User: The target is a CesT family type III secretion system chaperone from Pantoea.

Target sequence: MTTTTTLKTLLQPLLATLKIDGCKLEDARSYVFKVTSRLSLQLEENPERYLTISCAIKLPDGRKEDLYTAWMLLQTNLLGLEHPPILTAALAEEKTLIVWARHNFNELDASALNQLFERFIERAEQIDDWLNSPLTDKIQSQATFRMEKNTYGDAIKQKLNAQFKD

Starting minibinder: SLQELLNYALAEELLEQLEEDFKKAKEEYEGEEALRAQGLAILYFVHEFNHNVSSEKAQREFFERVKKLAEEFGIKVPFIYLDNDR

In silico complex, binder last:
Amino acid sequence: MTTTTTLKTLLQPLLATLKIDGCKLEDARSYVFKVTSRLSLQLEENPERYLTISCAIKLPDGRKEDLYTAWMLLQTNLLGLEHPPILTAALAEEKTLIVWARHNFNELDASALNQLFERFIERAEQIDDWLNSPLTDKIQSQATFRMEKNTYGDAIKQKLNAQFKD
Amino acid sequence: SLQELLNYALAEELLEQLEEDFKKAKEEYEGEEALRAQGLAILYFVHEFNHNVSSEKAQREFFERVKKLAEEFGIKVPFIYLDNDR
């Protein structure tokens, strides 16, 4: 009934998967996981009874905030692309993207939590890698994107059909 | 080294900004809104710091300082290191 009421308790299955002794971890409403030299995640209870996972990705120096970049990033929020959903938002004044997900504690059994954590890291790394791609790779991606204009609609439909089929 | 000195200077500047952000959050918001604002400040610090400071030793040192600074504002934020890269 009251066994999973704290953030520390919720995270125990994840900590076990990561081989971290959860008994030695302090109780807190927020934890920062340093995943790589470039990527840190904040896992917090905010609001009460909700797990929020977030990270910030800075637009690299010299990268312009343009309509193409915004359009590509909006596609990461496509309905049905991921479950549980992982969203991308922008802090325009600071040239920073926030990748985030929020779910009620009651929705996150051990498997769902571990999958969310892994998928969140994958998404954050994909966005970070894309933003830091060399200009020539970006130009190549734009050409490829245009070539797949018809397949773009098919990919979205395929994702939605897979979601509804299962 | 000179690179380490430059990294420490940047890290000190980022810590000063984080403290100001914590103060503003406490002044401008209450309850969960203040926590949200402080969480964003921590997230921004960690990201800027990781982008500019690659030394694992410096990162661990400054993350401990962030933890202590947060405690001065009544915020507990443990850091968990998953980085296997040396």
């Amino acid at each position: 009934m009251t066994t999973t009421t704290t953030l520390k308790t919720l995270l125990q299955p994840l900590l076990a998967t990561l081989k971290i002794d959860g008994c030695k971890l302090e109780d807190a409403r927020s934890y920062v996981f340093k995943v790589t030299s470039r990527l840190s995640l904040q896992l917090e209870e905010n609001p009460e009874r909700y797990l929020t996972i977030s990270c910030a990705i800075k637009l690299p120096d010299g990268r312009k905030e343009d309509l193409y970049t915004a359009w590509m990033l909006l596609q990461t929020n496509l309905l049905g692309l991921e479950h549980p959903p992982i969203l991308t938002a922008a802090l325009a004044e600071e040239k920073t993207l926030i990748v985030w997900a929020r779910h009620n504690f009651n929705e996150l059994d051990a498997s769902a939590l571990n999958q969310l954590f892994e998928r969140f890291i994958e998404r954050a790394e994909q966005i970070d890698d894309w933003l830091n791609s060399p200009l020539t790779d970006k130009i190549q991606s734009q050409a490829t994107f245009r070539m797949e204009k018809n397949t773009y609609g098919d990919a979205i439909k395929q994702k939605l059909n897979a979601q509804f089929k299962d | 080294s000179l690179q380490e000195l430059l990294n420490y200077a940047l890290a000190e500047e980022l810590l000063e900004q984080l403290e100001e952000d914590f103060k503003k959050a406490k002044e401008e918001y209450e309850g969960e809104e203040a926590l949200r604002a402080q969480g964003l400040a921590i997230l921004y610090f960690v990201h800027e710091f990781n982008h500019n400071v690659s030394s694992e030793k410096a990162q661990r040192e400054f993350f401990e300082r962030v933890k202590k600074l947060a405690e001065e504002f009544g915020i507990k934020v443990p850091f968990i290191y998953l980085d296997n890269d040396r």

Every structure and binding effect discussed here is computed, not measured. What does Leu82→Phe do to the binder?

Advisor: Predicted affinity is lower. Leu82 lies in a loop, nestles among the target's Leu18, Ile20, Phe33, Val35 and Phe117, and shares a backbone hydrogen bond with target Lys34. The mutant cannot be placed reliably on the target, but the ring is probably too bulky for this hydrophobic pocket.

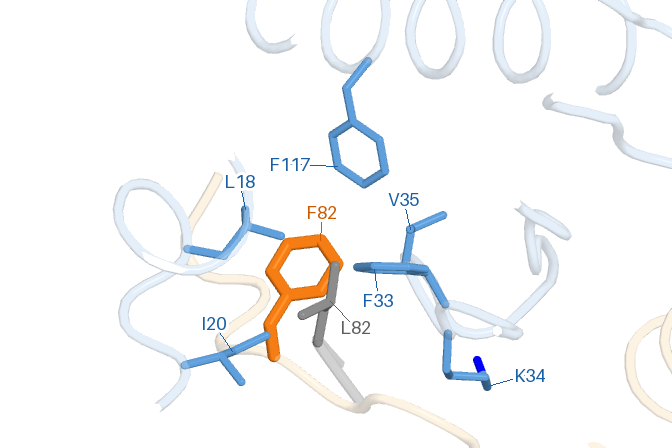
Leu82→Phe, with the old side chain in gray, the new one in orange, and target residues including Leu18, Phe33 and Phe117 in blue. Throughout, dashed lines are the polar contacts of just the one model drawn; the text follows the consensus of the predictions, so the two can differ.

User: What about Phe63→Trp, in the third helix?

Advisor: It is computed to be unfavorable. Phe63 rests against target Lys34. The larger indole may not fit there, though the modelled complex is too uncertain to show it.

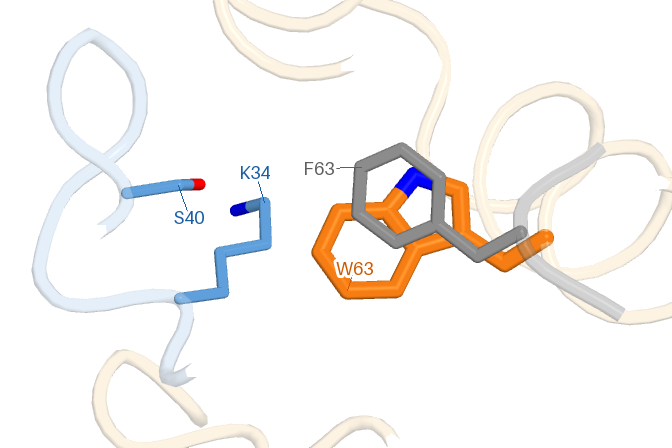
Phe63→Trp beside target Lys34 and Ser40.

User: How does Leu82→Gly fare?

Advisor: It gives a predicted loss, and no dependable binding geometry emerges. Glycine has no side chain to fill the pocket and makes the loop more flexible. Taken with the phenylalanine design, this suggests that the site needs a hydrophobic group of about leucine's size and shape.

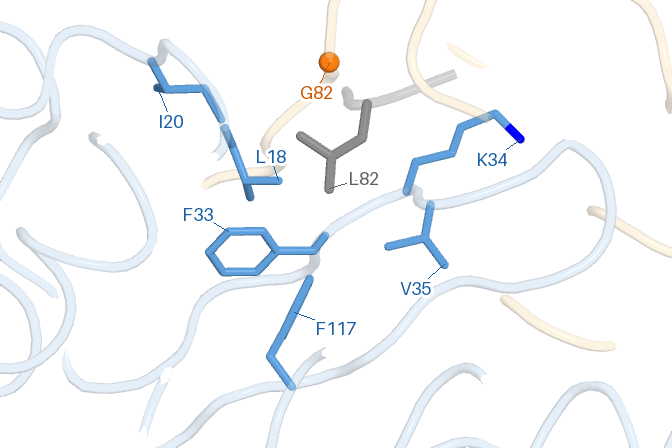
Leu82→Gly amid target Leu18, Ile20, Phe33, Val35 and Phe117.

User: And Ile42→His, in the second helix?

Advisor: The modelled interaction gets weaker. Ile42 only grazes target Val32 and Gln42, and the mutant's placement is uncertain, so the contacts explain little. A polar ring may disturb the binder's own packing.

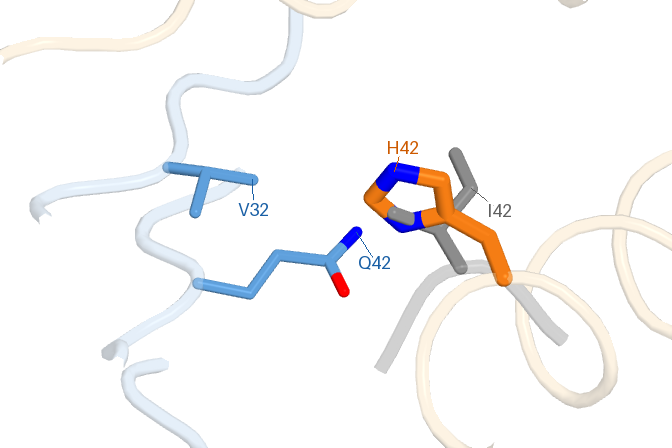
Ile42→His near target Val32 and Gln42.

User: What happens with Ile80→Val?

Advisor: Predicted affinity is essentially unchanged. Ile80 belongs to the binder's strand and pairs through its backbone with target Val32 and Lys34. Valine keeps that pairing and the contacts with target Ile20, Leu25 and Phe33, losing Tyr31. A smaller branched side chain seems adequate, but the starting binder remains the parent sequence.

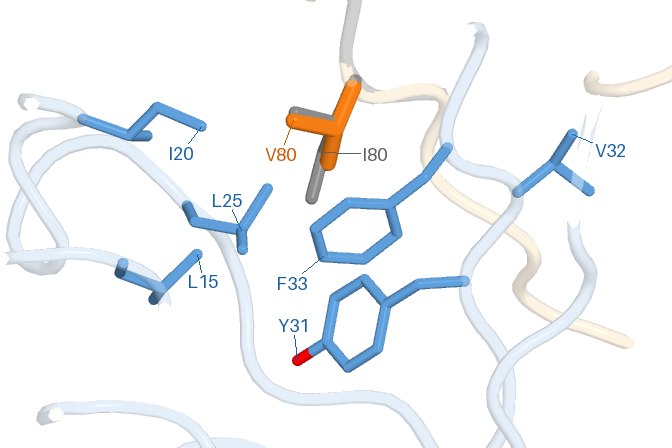
Ile80→Val with target Ile20, Leu25, Tyr31 and Phe33.

User: What does Pro78→Gln do in the same strand?

Advisor: It brings a large predicted gain. Proline touches target Leu25, Ala28 and Tyr31 and makes a backbone hydrogen bond with Val32. Glutamine keeps that bond, adds backbone pairing with target Ser30, and hydrogen-bonds to the backbone of Lys24 and Glu26 while lying against Leu25, Glu26 and Tyr31. Proline lacks a backbone NH, so replacing it likely lets the strands pair more fully. Binder Lys76 also gains a backbone bond with target Arg29, although some packing elsewhere is lost. This design becomes the parent sequence.

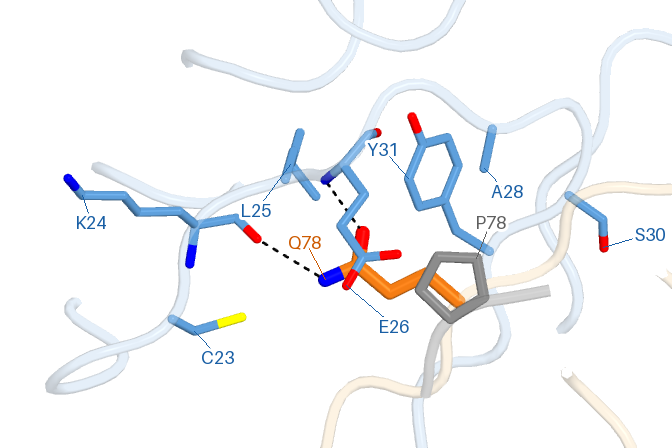
Pro78→Gln alongside target Lys24, Leu25, Glu26, Ser30 and Tyr31.

User: On that background, what about Ile42→Met?

Advisor: Predicted affinity drops. Methionine makes fuller contact with target Gln42 than isoleucine does, and binder Leu43 gains a backbone hydrogen bond to that residue, but binder Arg36 loses touch with target Asn46. These changes give no clear cause. Since histidine is also unfavorable, isoleucine's branched shape may matter here.

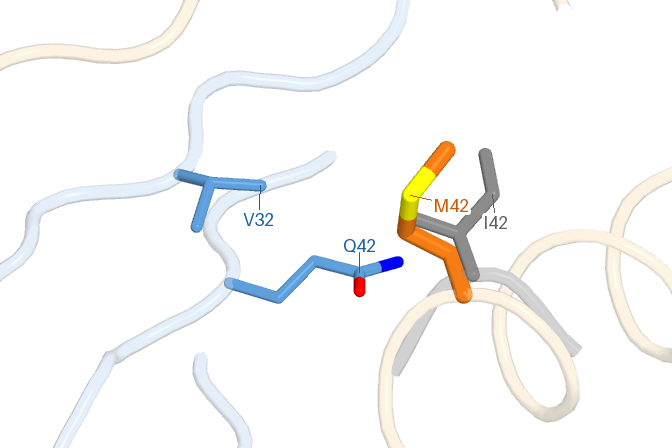
Ile42→Met next to target Val32 and Gln42.

User: How does Phe79→Ser compare with the parent sequence?

Advisor: It is a predicted loss. In the binder's strand, Phe79 covers target Val32, whereas serine hydrogen-bonds to that residue's backbone. Among other shifts, binder Val46 leaves Val32 and binder Phe63 meets it. The new polar bond apparently does not make up for the missing aromatic surface.

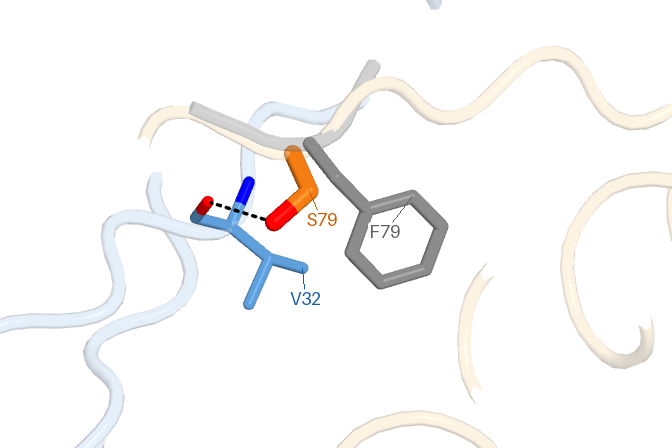
Phe79→Ser beside target Val32.

User: And Arg86→Tyr, at the C-terminus?

Advisor: It is computed to be neutral. Neither residue makes lasting contact with the target, and the mutation is not kept.

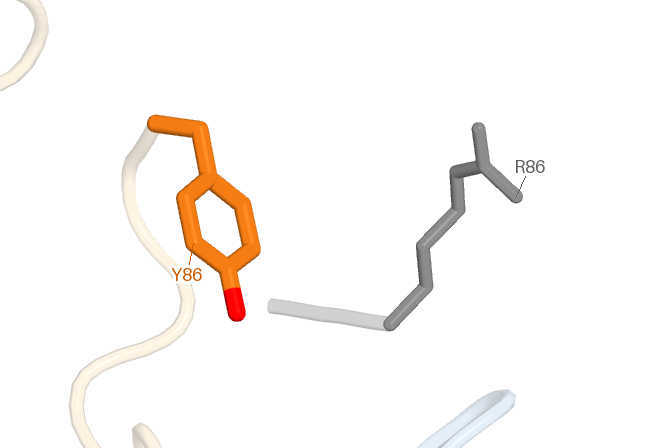
Arg86→Tyr, with the old binder overlaid on the new pose and no target residue near enough to draw.

User: What is the effect of Val77→Glu?

Advisor: The modelled interaction gets much weaker. Both residues touch target Ser30 from the binder's strand, and glutamate adds a hydrogen bond to it. However, neighboring binder Lys76 loses its backbone pairing with Ser30, and binder Leu43 parts from target Gln42. Valine favors strand geometry, while a carboxylate is costly to shield from water, so glutamate plausibly unsettles the paired strands.

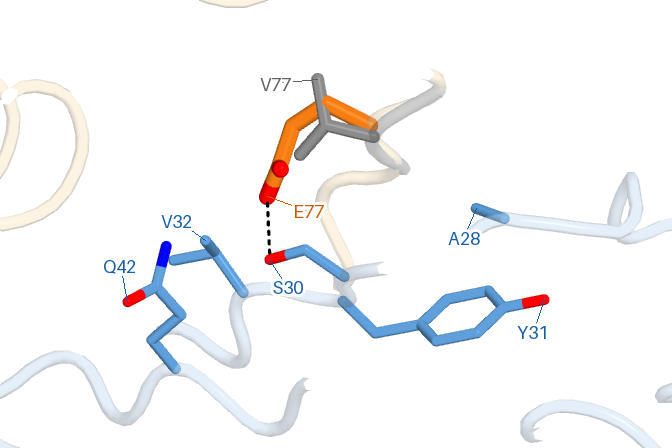
Val77→Glu with target Ser30, Val32 and Gln42.

User: What about Gln78→Phe?

Advisor: This is computed to be unfavorable. Phenylalanine retains the backbone pairing with target Ser30 and Val32 and lies against Leu25, Glu26, Ala28 and Tyr31. It cannot reproduce glutamine's hydrogen bonds to the backbone of target Lys24 and Glu26, which suggests that the amide side chain contributes something beyond the removal of proline.

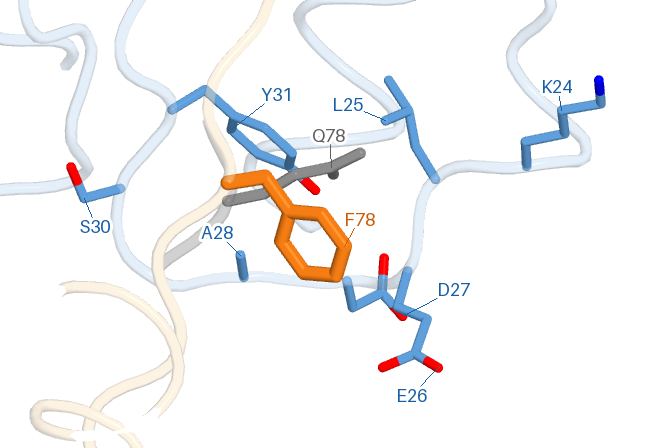
Gln78→Phe among target Lys24, Leu25, Glu26, Ala28 and Tyr31.

User: How does His51→Val do, in the second helix?

Advisor: Predicted affinity is much higher. His51 has no stable partner on the target, while valine settles against target Arg38, probably along the hydrocarbon part of its side chain. Binder Asn50 now touches Arg38 too, His47 hydrogen-bonds to its backbone, and binder Gln59 bonds to target Lys34. A few contacts disappear, including the bond from Asn50 to target Ser40, but a closer fit around Arg38 seems to outweigh them. Val51 joins Gln78 in the parent sequence.

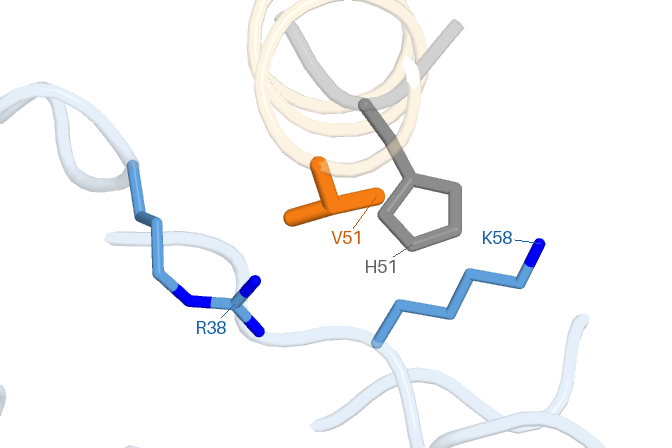
His51→Val near target Arg38 and Lys58.

User: What does Leu35→Asn change?

Advisor: Predicted affinity stays level. Leu35, in the second helix, leans on target Arg29. Asparagine keeps that contact and adds a hydrogen bond, and binder Gln38 also bonds to Arg29, but binder Glu32 loses its salt bridge to it. These changes may cancel out, and Leu35 stays.

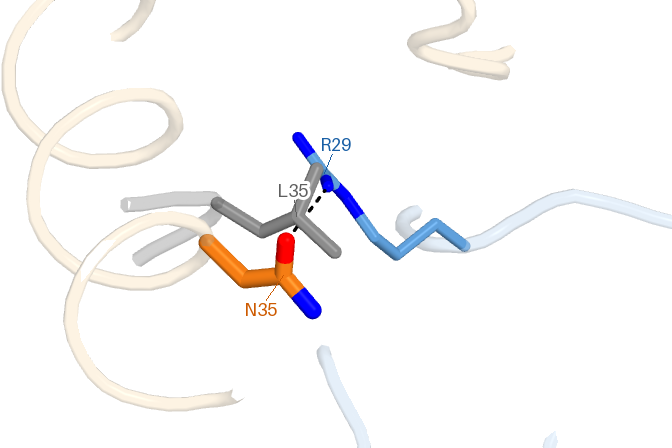
Leu35→Asn beside target Arg29.

User: And Leu35→His?

Advisor: The modelled interaction is about as strong as before. Histidine likewise touches and hydrogen-bonds to target Arg29 while the salt bridge from binder Glu32 disappears. It looks like another even trade, and the parent sequence is unchanged.

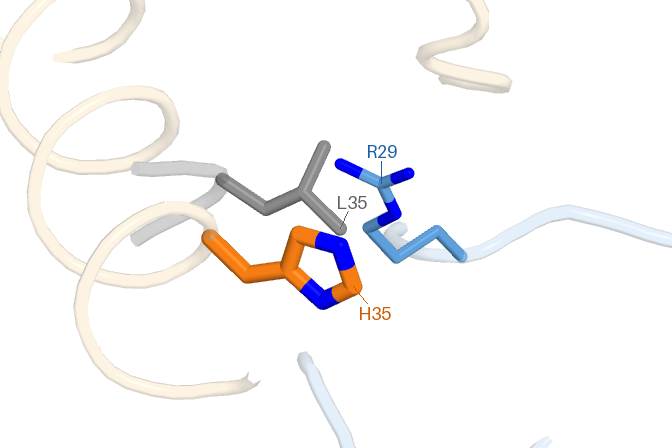
Leu35→His beside target Arg29.

User: What happens with Leu40→Ser?

Advisor: There is no appreciable predicted change. Leu40 reaches from the second helix to target Leu91 and Ile98, whereas serine only brushes target Gln42. That hydrophobic contact appears dispensable, though the mutation is not carried forward.

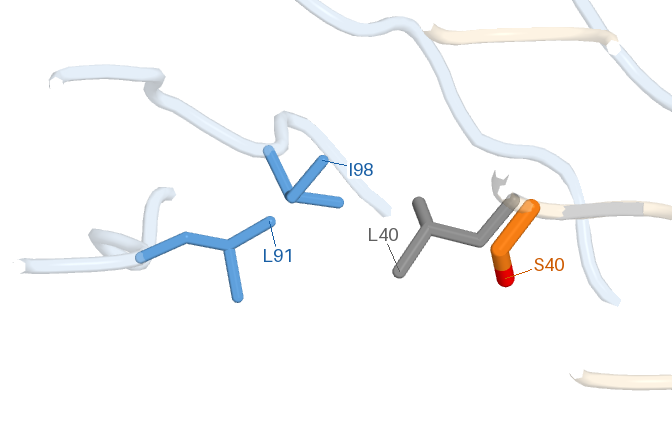
Leu40→Ser with target Leu91 and Ile98.

User: How about Ile75→Tyr?

Advisor: It yields a predicted gain. Ile75, in the loop before the binder's strand, does not engage the target consistently. Tyrosine lies against target Arg29 and Ser30 and hydrogen-bonds to Ser30, while the backbone of binder Gly39 regains a bond to target Gln42. A long aromatic side chain with a polar tip seems well suited to this polar patch. The mutation is kept.

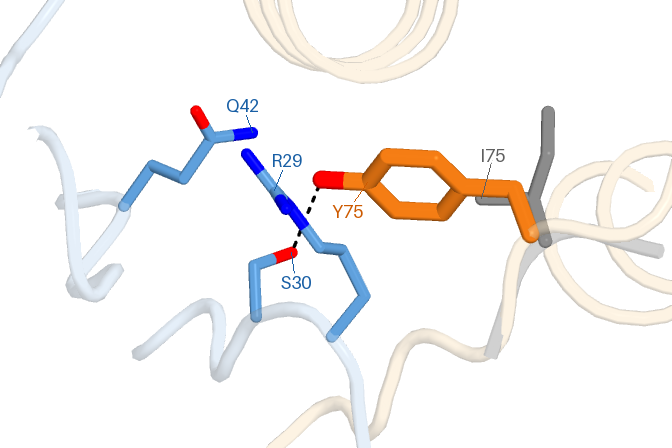
Ile75→Tyr with target Arg29, Ser30 and Gln42.

User: Which design is best overall?

Advisor: The one carrying His51→Val/Ile75→Tyr/Pro78→Gln, which has a confidently modelled interface and far higher predicted affinity than the starting binder.

Its sequence is: SLQELLNYALAEELLEQLEEDFKKAKEEYEGEEALRAQGLAILYFVHEFNVNVSSEKAQREFFERVKKLAEEFGYKVQFIYLDNDR

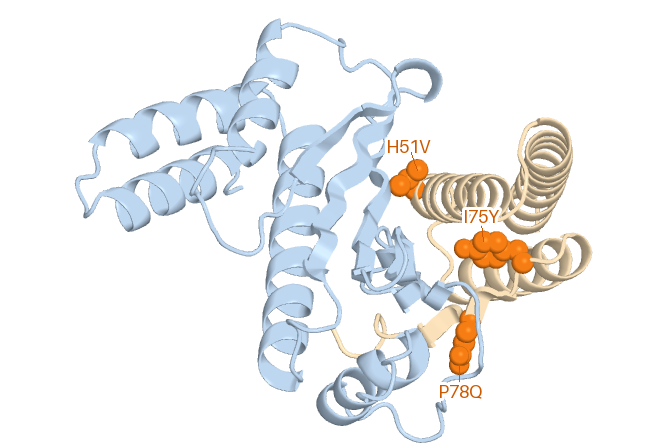
The whole complex, with the target in pale blue, the binder in pale orange, and Val51, Tyr75 and Gln78 as orange spheres.

User: What does this target want from a binder?

Advisor: The predictions favor a binder strand that pairs with the target's backbone from Arg29 to Lys34. Along that stretch of the binder they prefer valine at 77, glutamine at 78 for both backbone and side-chain hydrogen bonds, phenylalanine at 79, isoleucine or valine at 80, and leucine at 82 to fill the hydrophobic pocket. Around it, they favor Tyr75 against target Arg29 and Ser30, compact Val51 against target Arg38, and retention of binder Ile42 and Phe63. Binder Leu43, His47 and Glu48 also meet the target strand from Ser54 to Lys58, though no mutation tests them. Binder positions 35, 40 and 86 tolerate the replacements tried.

The predictions disfavor proline or phenylalanine at 78, glutamate at 77, serine at 79, glycine or phenylalanine at 82, tryptophan at 63, and histidine or methionine at 42. An added hydrogen bond is not expected to help when it comes at the cost of strand pairing or the hydrophobic packing along that strand.